# Reworking a nanobody interface against a ferredoxin

The target, a ferredoxin from Pseudomonadota: MSDKPYYEHHVFFCLNHREEGRPCCADKGAQTAQEHAKKRIKQLGLSGQGKVRINKAGCLDRCEEGPVLVVYPQGTWYTYVDKEDIDEIIDVHIVGGKIVERLKI

The starting nanobody (VHH): QVQLVESGGGLVQAEGSLRLSCLVSGDTFSKAILGWYRQAPGKQREFVARINSRGRTNYADSVRGRFTISKDNSKKTLYLQMGSLQPEDTAVYYCRLNYRNKYWGQGTQVTVSS

This is the structural model for those sequences.
Amino acid sequence: MSDKPYYEHHVFFCLNHREEGRPCCADKGAQTAQEHAKKRIKQLGLSGQGKVRINKAGCLDRCEEGPVLVVYPQGTWYTYVDKEDIDEIIDVHIVGGKIVERLKI
Amino acid sequence: QVQLVESGGGLVQAEGSLRLSCLVSGDTFSKAILGWYRQAPGKQREFVARINSRGRTNYADSVRGRFTISKDNSKKTLYLQMGSLQPEDTAVYYCRLNYRNKYWGQGTQVTVSS
């Protein structure tokens, strides 16, 4: 049995919606960012079985640092502001295999 | 070594305004994600506003439309203009720089009286 992760990269965007009086990652920016990332991965031909997966997730327990995403199998957490930050994460980490240090949290 | 020094906090009446500043040492300022966070007594530190290297911003919903984050790369200074202040905005405000590592200031107290 292989211990290799199923996906080469599995990315989870926190889209946890705001509950009354609590901070959350979900805003229009987080949803737009996840949709952009998923579209970009598909356009690059990287989606599919065993390749790269971009998922929505609920609370990832780091909403105070939000918006956040995490990339497995490395367990690397990023924050972001705009679609260019997302493109850098894709190009440098997902495609290039290197950490985007300015965005790592 | 990066150091961050906040200033501009104080006591202000509700509906008032205040401007916070954060002076940053080192050479990563223009490339970093910079932000303001706050911590009220008995609560966890929460995100307020963030600005990236291209000048794009994000705000917590609770402050959107009332607060404005900005920066001056030449002065290595991050700003938070706070308007329409309410007692709920009372907190210690921290600036943060994120580039390879996270760096925090020591905080500045903002107190909004009714």
């Amino acid at each position: 049995m292989s211990d290799k992760p199923y996906y080469e990269h599995h990315v989870f965007f926190c889209l946890n919606h705001r509950e009354e009086g609590r901070p959350c990652c979900a805003d229009k920016g987080a949803q737009t960012a996840q949709e952009h990332a998923k579209k970009r991965i598909k356009q690059l031909g990287l989606s599919g079985q065993g390749k790269v997966r971009i998922n929505k997730a609920g609370c990832l327990d780091r909403c105070e640092e939000g918006p956040v995403l995490v990339v497995y199998p490395q367990g690397t957490w990023y924050t972001y502001v705009d679609k260019e930050d997302i493109d850098e994460i894709i190009d440098v980490h997902i495609v290039g295999g290197k950490i985007v240090e300015r965005l790592k949290i | 070594q990066v150091q961050l020094v906040e200033s501009g906090g104080g006591l202000v009446q509700a509906e008032g305004s205040l401007r916070l500043s954060c002076l940053v040492s080192g050479d990563t300022f223009s490339k970093a994600i910079l932000g303001w966070y706050r911590q009220a007594p008995g609560k966890q530190r929460e995100f307020v506003a963030r600005i990236n290297s291209r000048g794009r911003t994000n705000y917590a919903d609770s402050v959107r439309g009332r607060f404005t984050i900005s920066k001056d790369n030449s002065k290595k200074t991050l700003y938070l203009q706070m308007g329409s202040l309410q007692p709920e905005d009372t907190a210690v405000y921290y600036c943060r720089l994120n580039y390879r590592n996270k760096y925090w200031g020591q905080g500045t107290q903002v107190t909004v009286s009714s």

The nanobody sits across three stretches of the target. CDR2 faces V81 and the acidic cluster D82, E84 and D85. CDR1 and CDR3 meet the C-terminal segment, E101 to K104, while CDR2 and CDR3 both reach E65.

All structures and binding changes here are computed, not measured. Numbering runs sequentially along each chain, without an antibody scheme. Mutations are always in the binder, and each variant is compared with the baseline, the best design so far.

## CDR1, CDR3 and the edge of CDR2

The first variant is I33->Y/Y99->R. The binder's I33 rests against target L103, and its Y99 against target R102. The variant is predicted to engage the target less tightly than the baseline. No reliable pose emerges, so the reasons are guesses: tyrosine may crowd position 33, and the new arginine may repel the target's.

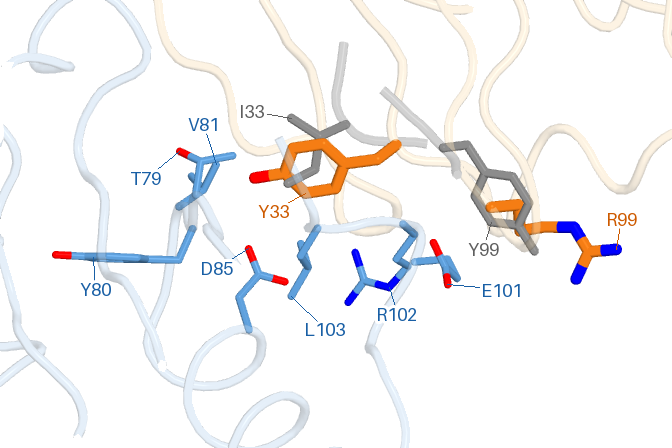
I33->Y/Y99->R near target V81, R102 and L103, with old side chains gray, new ones orange and target residues blue. In every panel, a dashed line is a polar contact in that particular model; some don't hold up in repeat predictions, and the text doesn't count them.

I33->V/R96->G/N98->T changes that same L103 contact, along with R96, which forms a salt bridge to target E65, and N98, which hydrogen-bonds to the backbone of target K104. With these in place, the binder is expected to bind worse. Its placement is uncertain, but glycine cannot make a salt bridge, and valine and threonine may fall short of their partners.

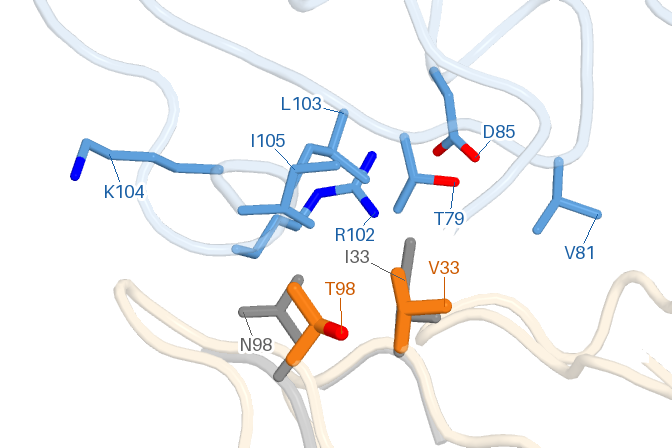
N98->T and I33->V beside target R102, L103 and K104.

Next is N52->M/R96->K. N52 lies against target V81 and hydrogen-bonds to D82 and D85, while R96 pairs with E65. The predicted outcome is a loss of affinity, with no dependable structure. Lysine keeps the charge, which makes methionine the likelier suspect, since its side chain cannot donate hydrogen bonds to the aspartates.

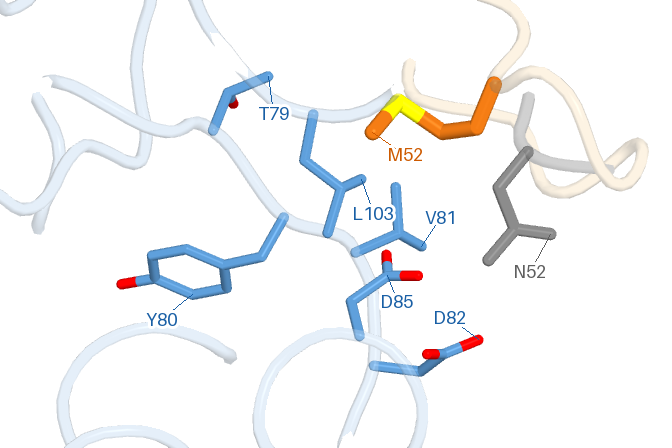
N52->M among target V81, D82 and D85.

K31->H/N98->S alters a residue that only grazes target R102 and the asparagine bonded to the K104 backbone. In the model, this pair makes the nanobody a weaker binder. The pose is unresolved. Serine may be too short to reach that backbone, though the histidine could also contribute.

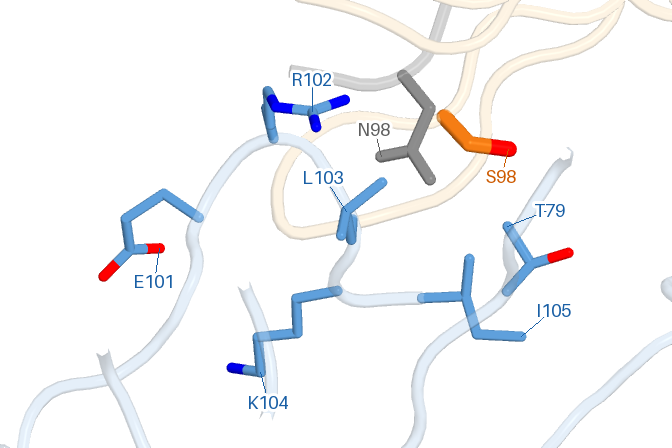
N98->S next to target R102, L103 and K104.

## CDR2 and its neighboring loops

N52->D/S53->A replaces the asparagine bonded to target D82 and D85, plus a serine that brushes target R102. Compared with the baseline, it is predicted to reduce affinity. The new contacts cannot be trusted, but the chemistry is suggestive: aspartate keeps asparagine's shape while putting a negative charge, rather than a hydrogen-bond donor, beside the target's carboxylates.

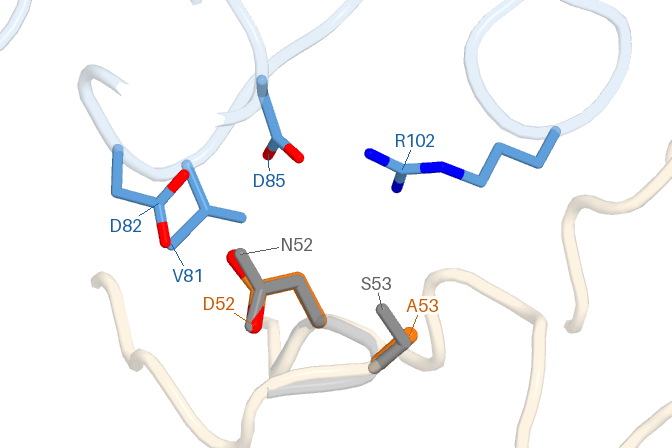
N52->D/S53->A overlaid on the baseline pose, near target D82, D85 and R102.

N52->L/R54->F changes both N52 and R54. The arginine forms salt bridges with target D82 and D85 and leans on E84, although it also sits near the like charge of target R102. Here computed affinity drops sharply, and no convincing complex forms. Hydrophobic side chains would probably shield these acids from water while offering them no partner.

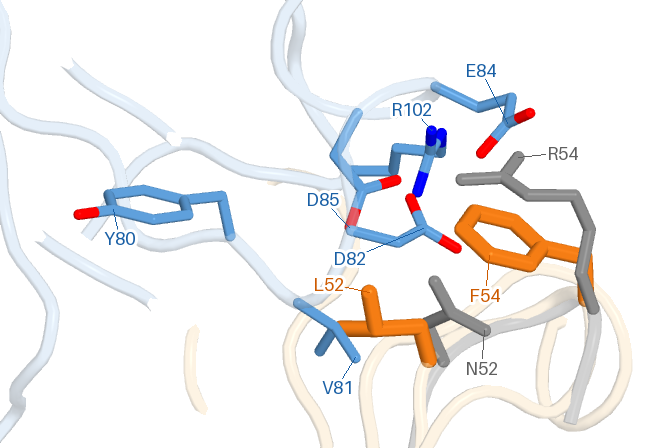
R54->F and N52->L overlaid on the baseline pose, facing target D82, E84 and D85.

In CDR3, N98->D/R100->K affects the link to the target's K104 backbone and R100, which lies against target E101 and pairs with it backbone to backbone. This binder is modelled as holding the target less tightly, without a settled pose. Lysine could retain a backbone bond, so losing the amide at 98 may matter more.

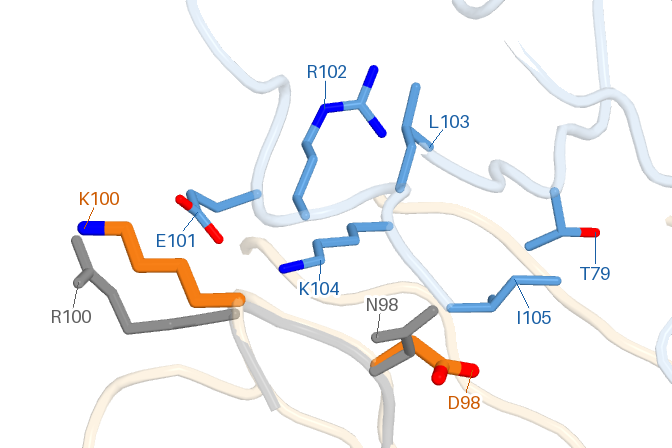
N98->D/R100->K overlaid on the baseline pose, along target E101 to K104.

R50->T/R54->I/R56->W swaps out the CDR2 arginines. R50 hydrogen-bonds to the backbone of target E65 and G66 and touches V81, R54 bridges D82 and D85, and R56 rests on D82. With all three replaced, predicted binding is far worse. There is no credible pose, but stripping so much positive charge from a loop facing acids is a plausible cause.

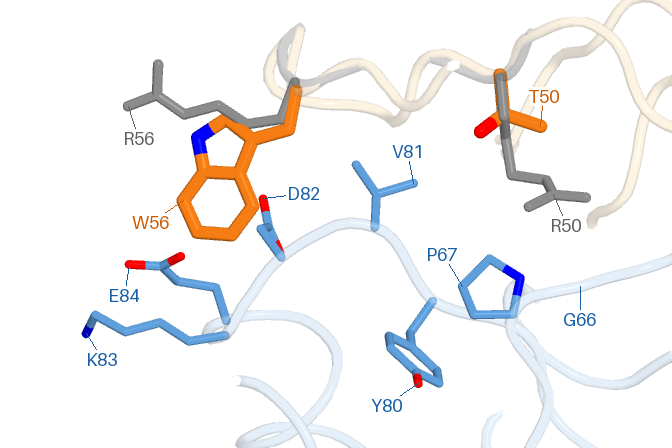
R50->T and R56->W overlaid on the baseline pose, near target G66, V81 and D82.

I33->Y/T57->I changes the residue against target L103 and a threonine that only skims target V81. The prediction is a large loss of affinity, with the binder's position undetermined. Tyrosine at 33 has now featured in two setbacks, so its bulk is suspect. The contacts do not explain why this one is larger.

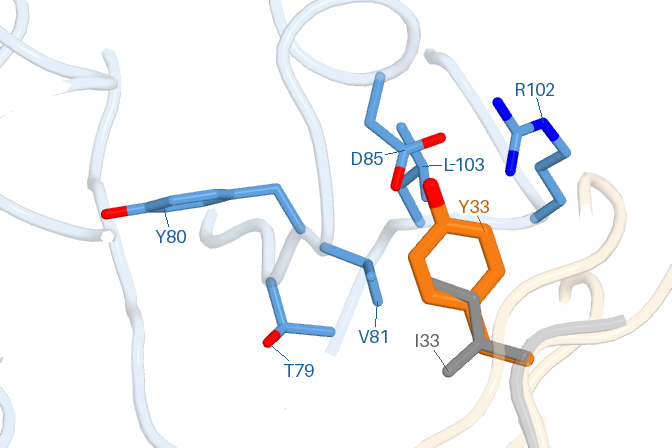
I33->Y overlaid on the baseline pose, near target T79, V81 and L103.

R54->M/R100->K involves the arginine paired with target D82 and D85 and the one beside target E101. The pair is predicted to weaken the binder greatly, and it yields no reliable pose. R100->K appeared earlier in a milder loss, which points toward position 54. Methionine has much of arginine's reach but none of its charge.

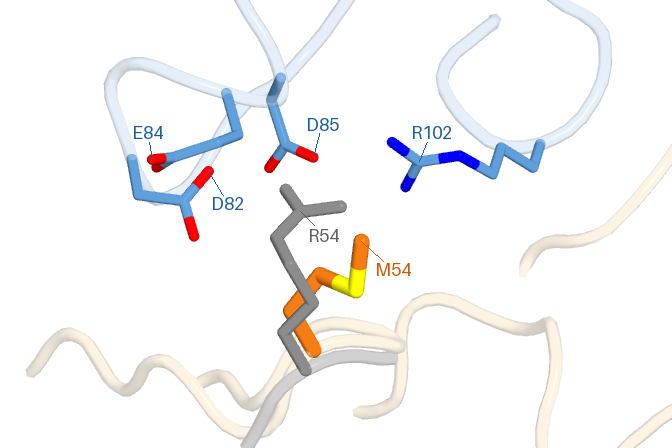
R54->M overlaid on the baseline pose, by target D82, E84 and D85.

N52->S/S53->I/R54->L rewrites the tip of CDR2, where N52 and R54 share target D82 and D85 and S53 lightly meets target R102. Relative to the baseline, it is expected to cut affinity severely. The geometry is unknown, but leucine cannot replace the salt bridges, and serine may not span the gap to the aspartates.

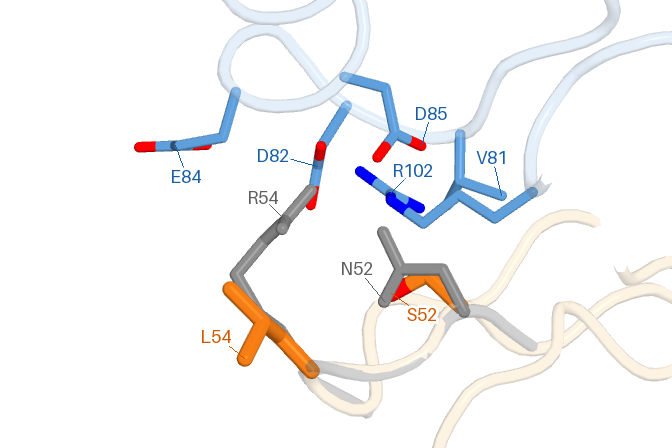
R54->L and N52->S overlaid on the baseline pose, opposite target V81, D82 and D85.

R96->L/R100->N takes the CDR3 arginines that meet target E65 and E101. Computed affinity falls steeply, again without a trustworthy pose. Both mutations remove positive charge near a glutamate, which may explain why this fares worse than the variants with lysine at either position. The starting design is still the baseline.

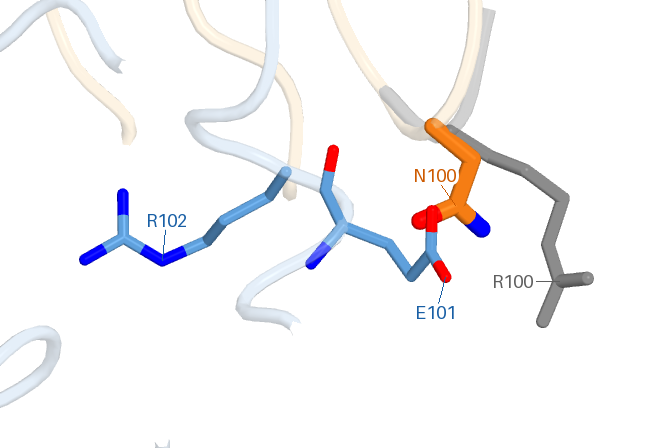
R100->N overlaid on the baseline pose, beside target E101 and R102.

## Position 33 and the flanks of CDR2

I33->D/R56->N/K102->R touches all three loops. I33 contacts target L103 and R56 contacts target D82, while the binder's K102 pairs with target E65 but lies near the like-charged R62. This variant is predicted to engage the target more tightly, and it becomes the baseline.

D33 forms a salt bridge with target R102, although it sits close to the negative D85. N56 hydrogen-bonds to D82, and the binder's new R102 bonds to the target's K104 backbone.

The wider interface shifts too. Framework residue F47 settles against target E65 and G66, and R50 gains contact with T79 while giving up its bond to G66. Y99 stops packing against target R102, and R100 loses its backbone bond to E101. The gain may come from the new polar pairs or from this reseating, and no single mutation can claim it.

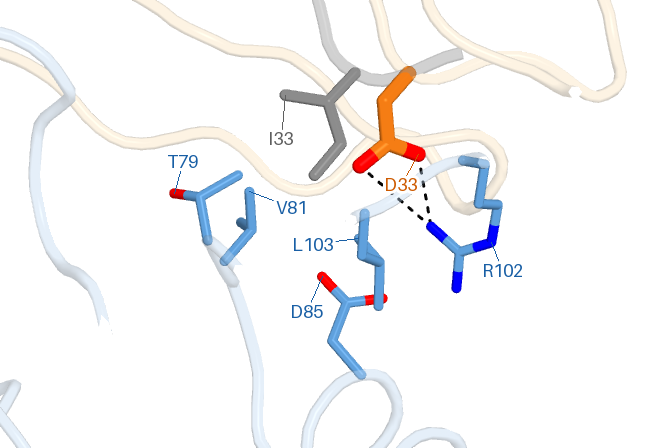
I33->D among target D85, R102 and L103.

On that baseline comes D33->P/R50->S. D33 pairs with target R102, and R50 lies across target T79 and V81, hydrogen-bonding to T79 and the E65 backbone. With these mutations, the binder is expected to bind far worse, and the model cannot place it with confidence. Serine probably lacks the reach to link those stretches, while proline removes a salt bridge and may distort the backbone.

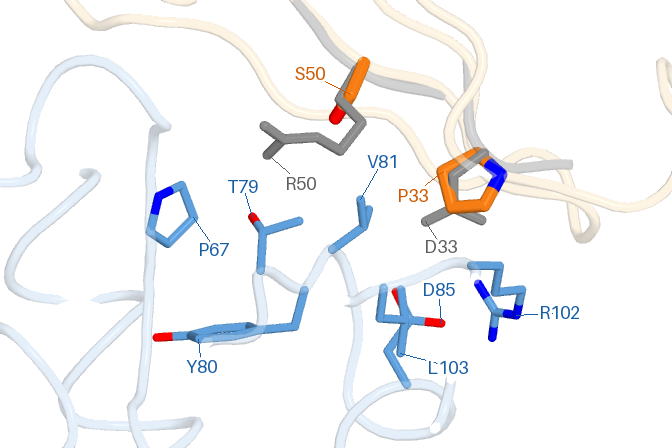
D33->P/R50->S overlaid on the baseline pose, near target T79, V81 and R102.

D33->L/N56->R replaces the aspartate lying between target R102 and D85, and the asparagine bonded to target D82. The predicted outcome is a gain of affinity, so both mutations are carried into the baseline.

The restored R56 now forms salt bridges with target D82 and E84, where originally it only rested on D82. L33 makes glancing contact with target T79, V81, R102 and L103. Binder N58 gains a hydrogen bond to the target's Y80 backbone, while the binder's R102 loses its bond to K104.

Leucine packs so lightly that burial is an unlikely explanation. More plausibly, removing a negative charge near D85 and adding a positive one at the acidic cluster outweighs the lost salt bridge at 33.

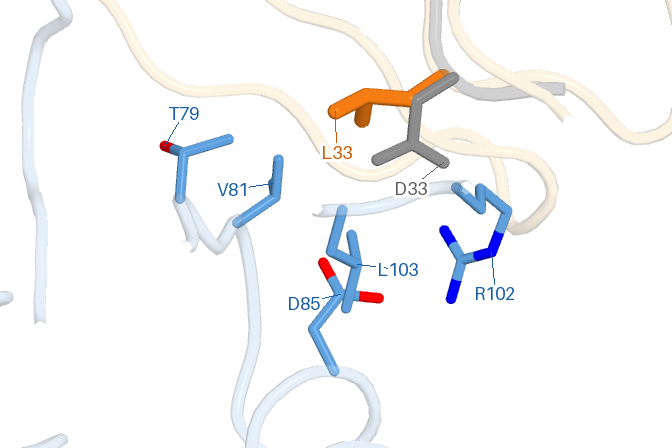
D33->L surrounded by target T79, V81, R102 and L103.

R54->T/R56->S changes the arginines now sharing that cluster, R54 paired with target D82 and D85, and R56 with D82 and E84. In the model, this makes the nanobody a much weaker binder.

T54 hardly reaches D82. S56 still touches and hydrogen-bonds to it, but the salt bridges are gone, as are F47's contact with target G66 and N58's bond to target Y80. Neutral asparagine at 56 was tolerated while R54 remained, so the likely problem is losing R54, or both charges at once.

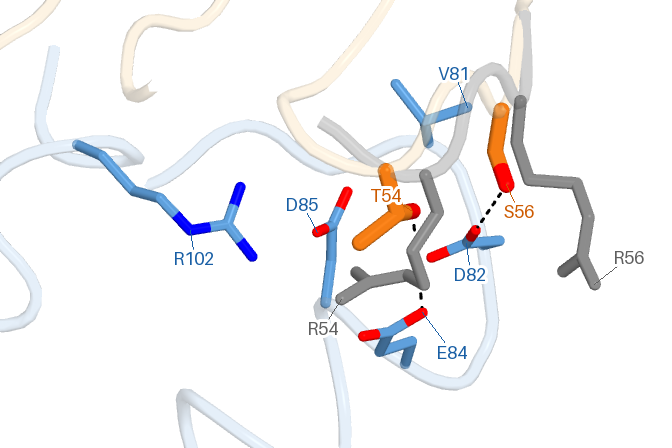
R54->T/R56->S facing target D82, E84 and D85.

R50->P/N52->Q/N58->D alters residues that all touch target V81. R50 also bonds to T79 and the E65 backbone, N52 to D82 and D85, and N58 to the Y80 backbone. Compared with the baseline, the variant is predicted to reduce affinity drastically, leaving no dependable pose. Proline may disrupt the strand, glutamine may overshoot the aspartates, and D58 adds negative charge against an acidic surface.

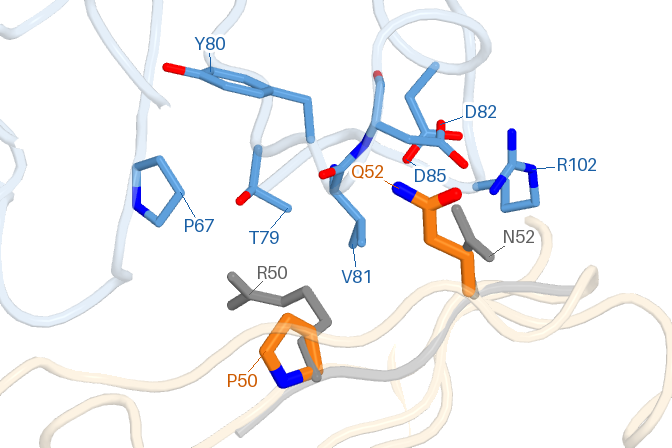
R50->P and N52->Q overlaid on the baseline pose, by target T79, V81, D82 and D85.

## The whole interface

The best design is the baseline left by D33->L/N56->R: QVQLVESGGGLVQAEGSLRLSCLVSGDTFSKALLGWYRQAPGKQREFVARINSRGRTNYADSVRGRFTISKDNSKKTLYLQMGSLQPEDTAVYYCRLNYRNRYWGQGTQVTVSS

It differs from the start only by I33->L/K102->R, yet is predicted to bind far better. Its modelled interface is only moderately certain.

The framework takes part, with Y37 hydrogen-bonding to target E65, E46 and F47 meeting target E64, and R64 pairing with target D27. In CDR3, Y99 makes a backbone bond with target R102, and the binder's own R102 forms a salt bridge with target E101.

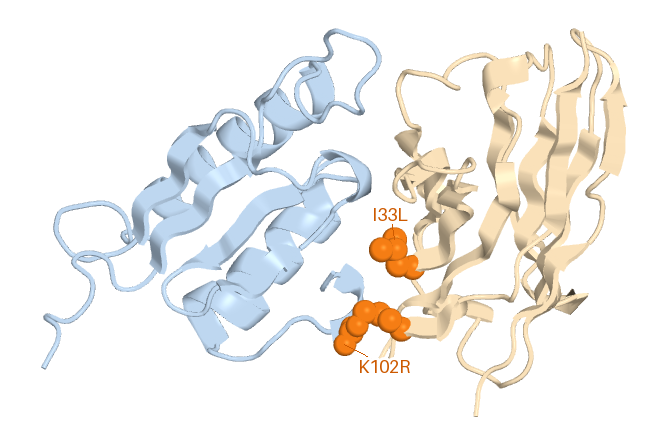
The final complex, with the target pale blue, the binder pale orange and side chains that differ from the start as orange spheres.

The predictions favor a binder that meets the target's D82, E84 and D85 with positive charge and hydrogen-bond donors: arginine at 54, asparagine at 52 and preferably arginine at 56. They also favor a long arginine at 50, reaching across T79 and V81 to the E65 backbone, and asparagine at 98 for the K104 backbone. Position 33 is more permissive, since both aspartate and leucine appear in improved designs. Leucine there with arginine at 102 is the preferred combination.

The main thing to avoid is an uncharged residue at 54, since every variant with one shows a large predicted loss, as does every variant replacing R50. Hydrophobic or acidic residues at 52, tyrosine or proline at 33, and stripping the CDR3 arginines also look unfavorable. Every variant combines mutations, so these position-by-position preferences remain inferences.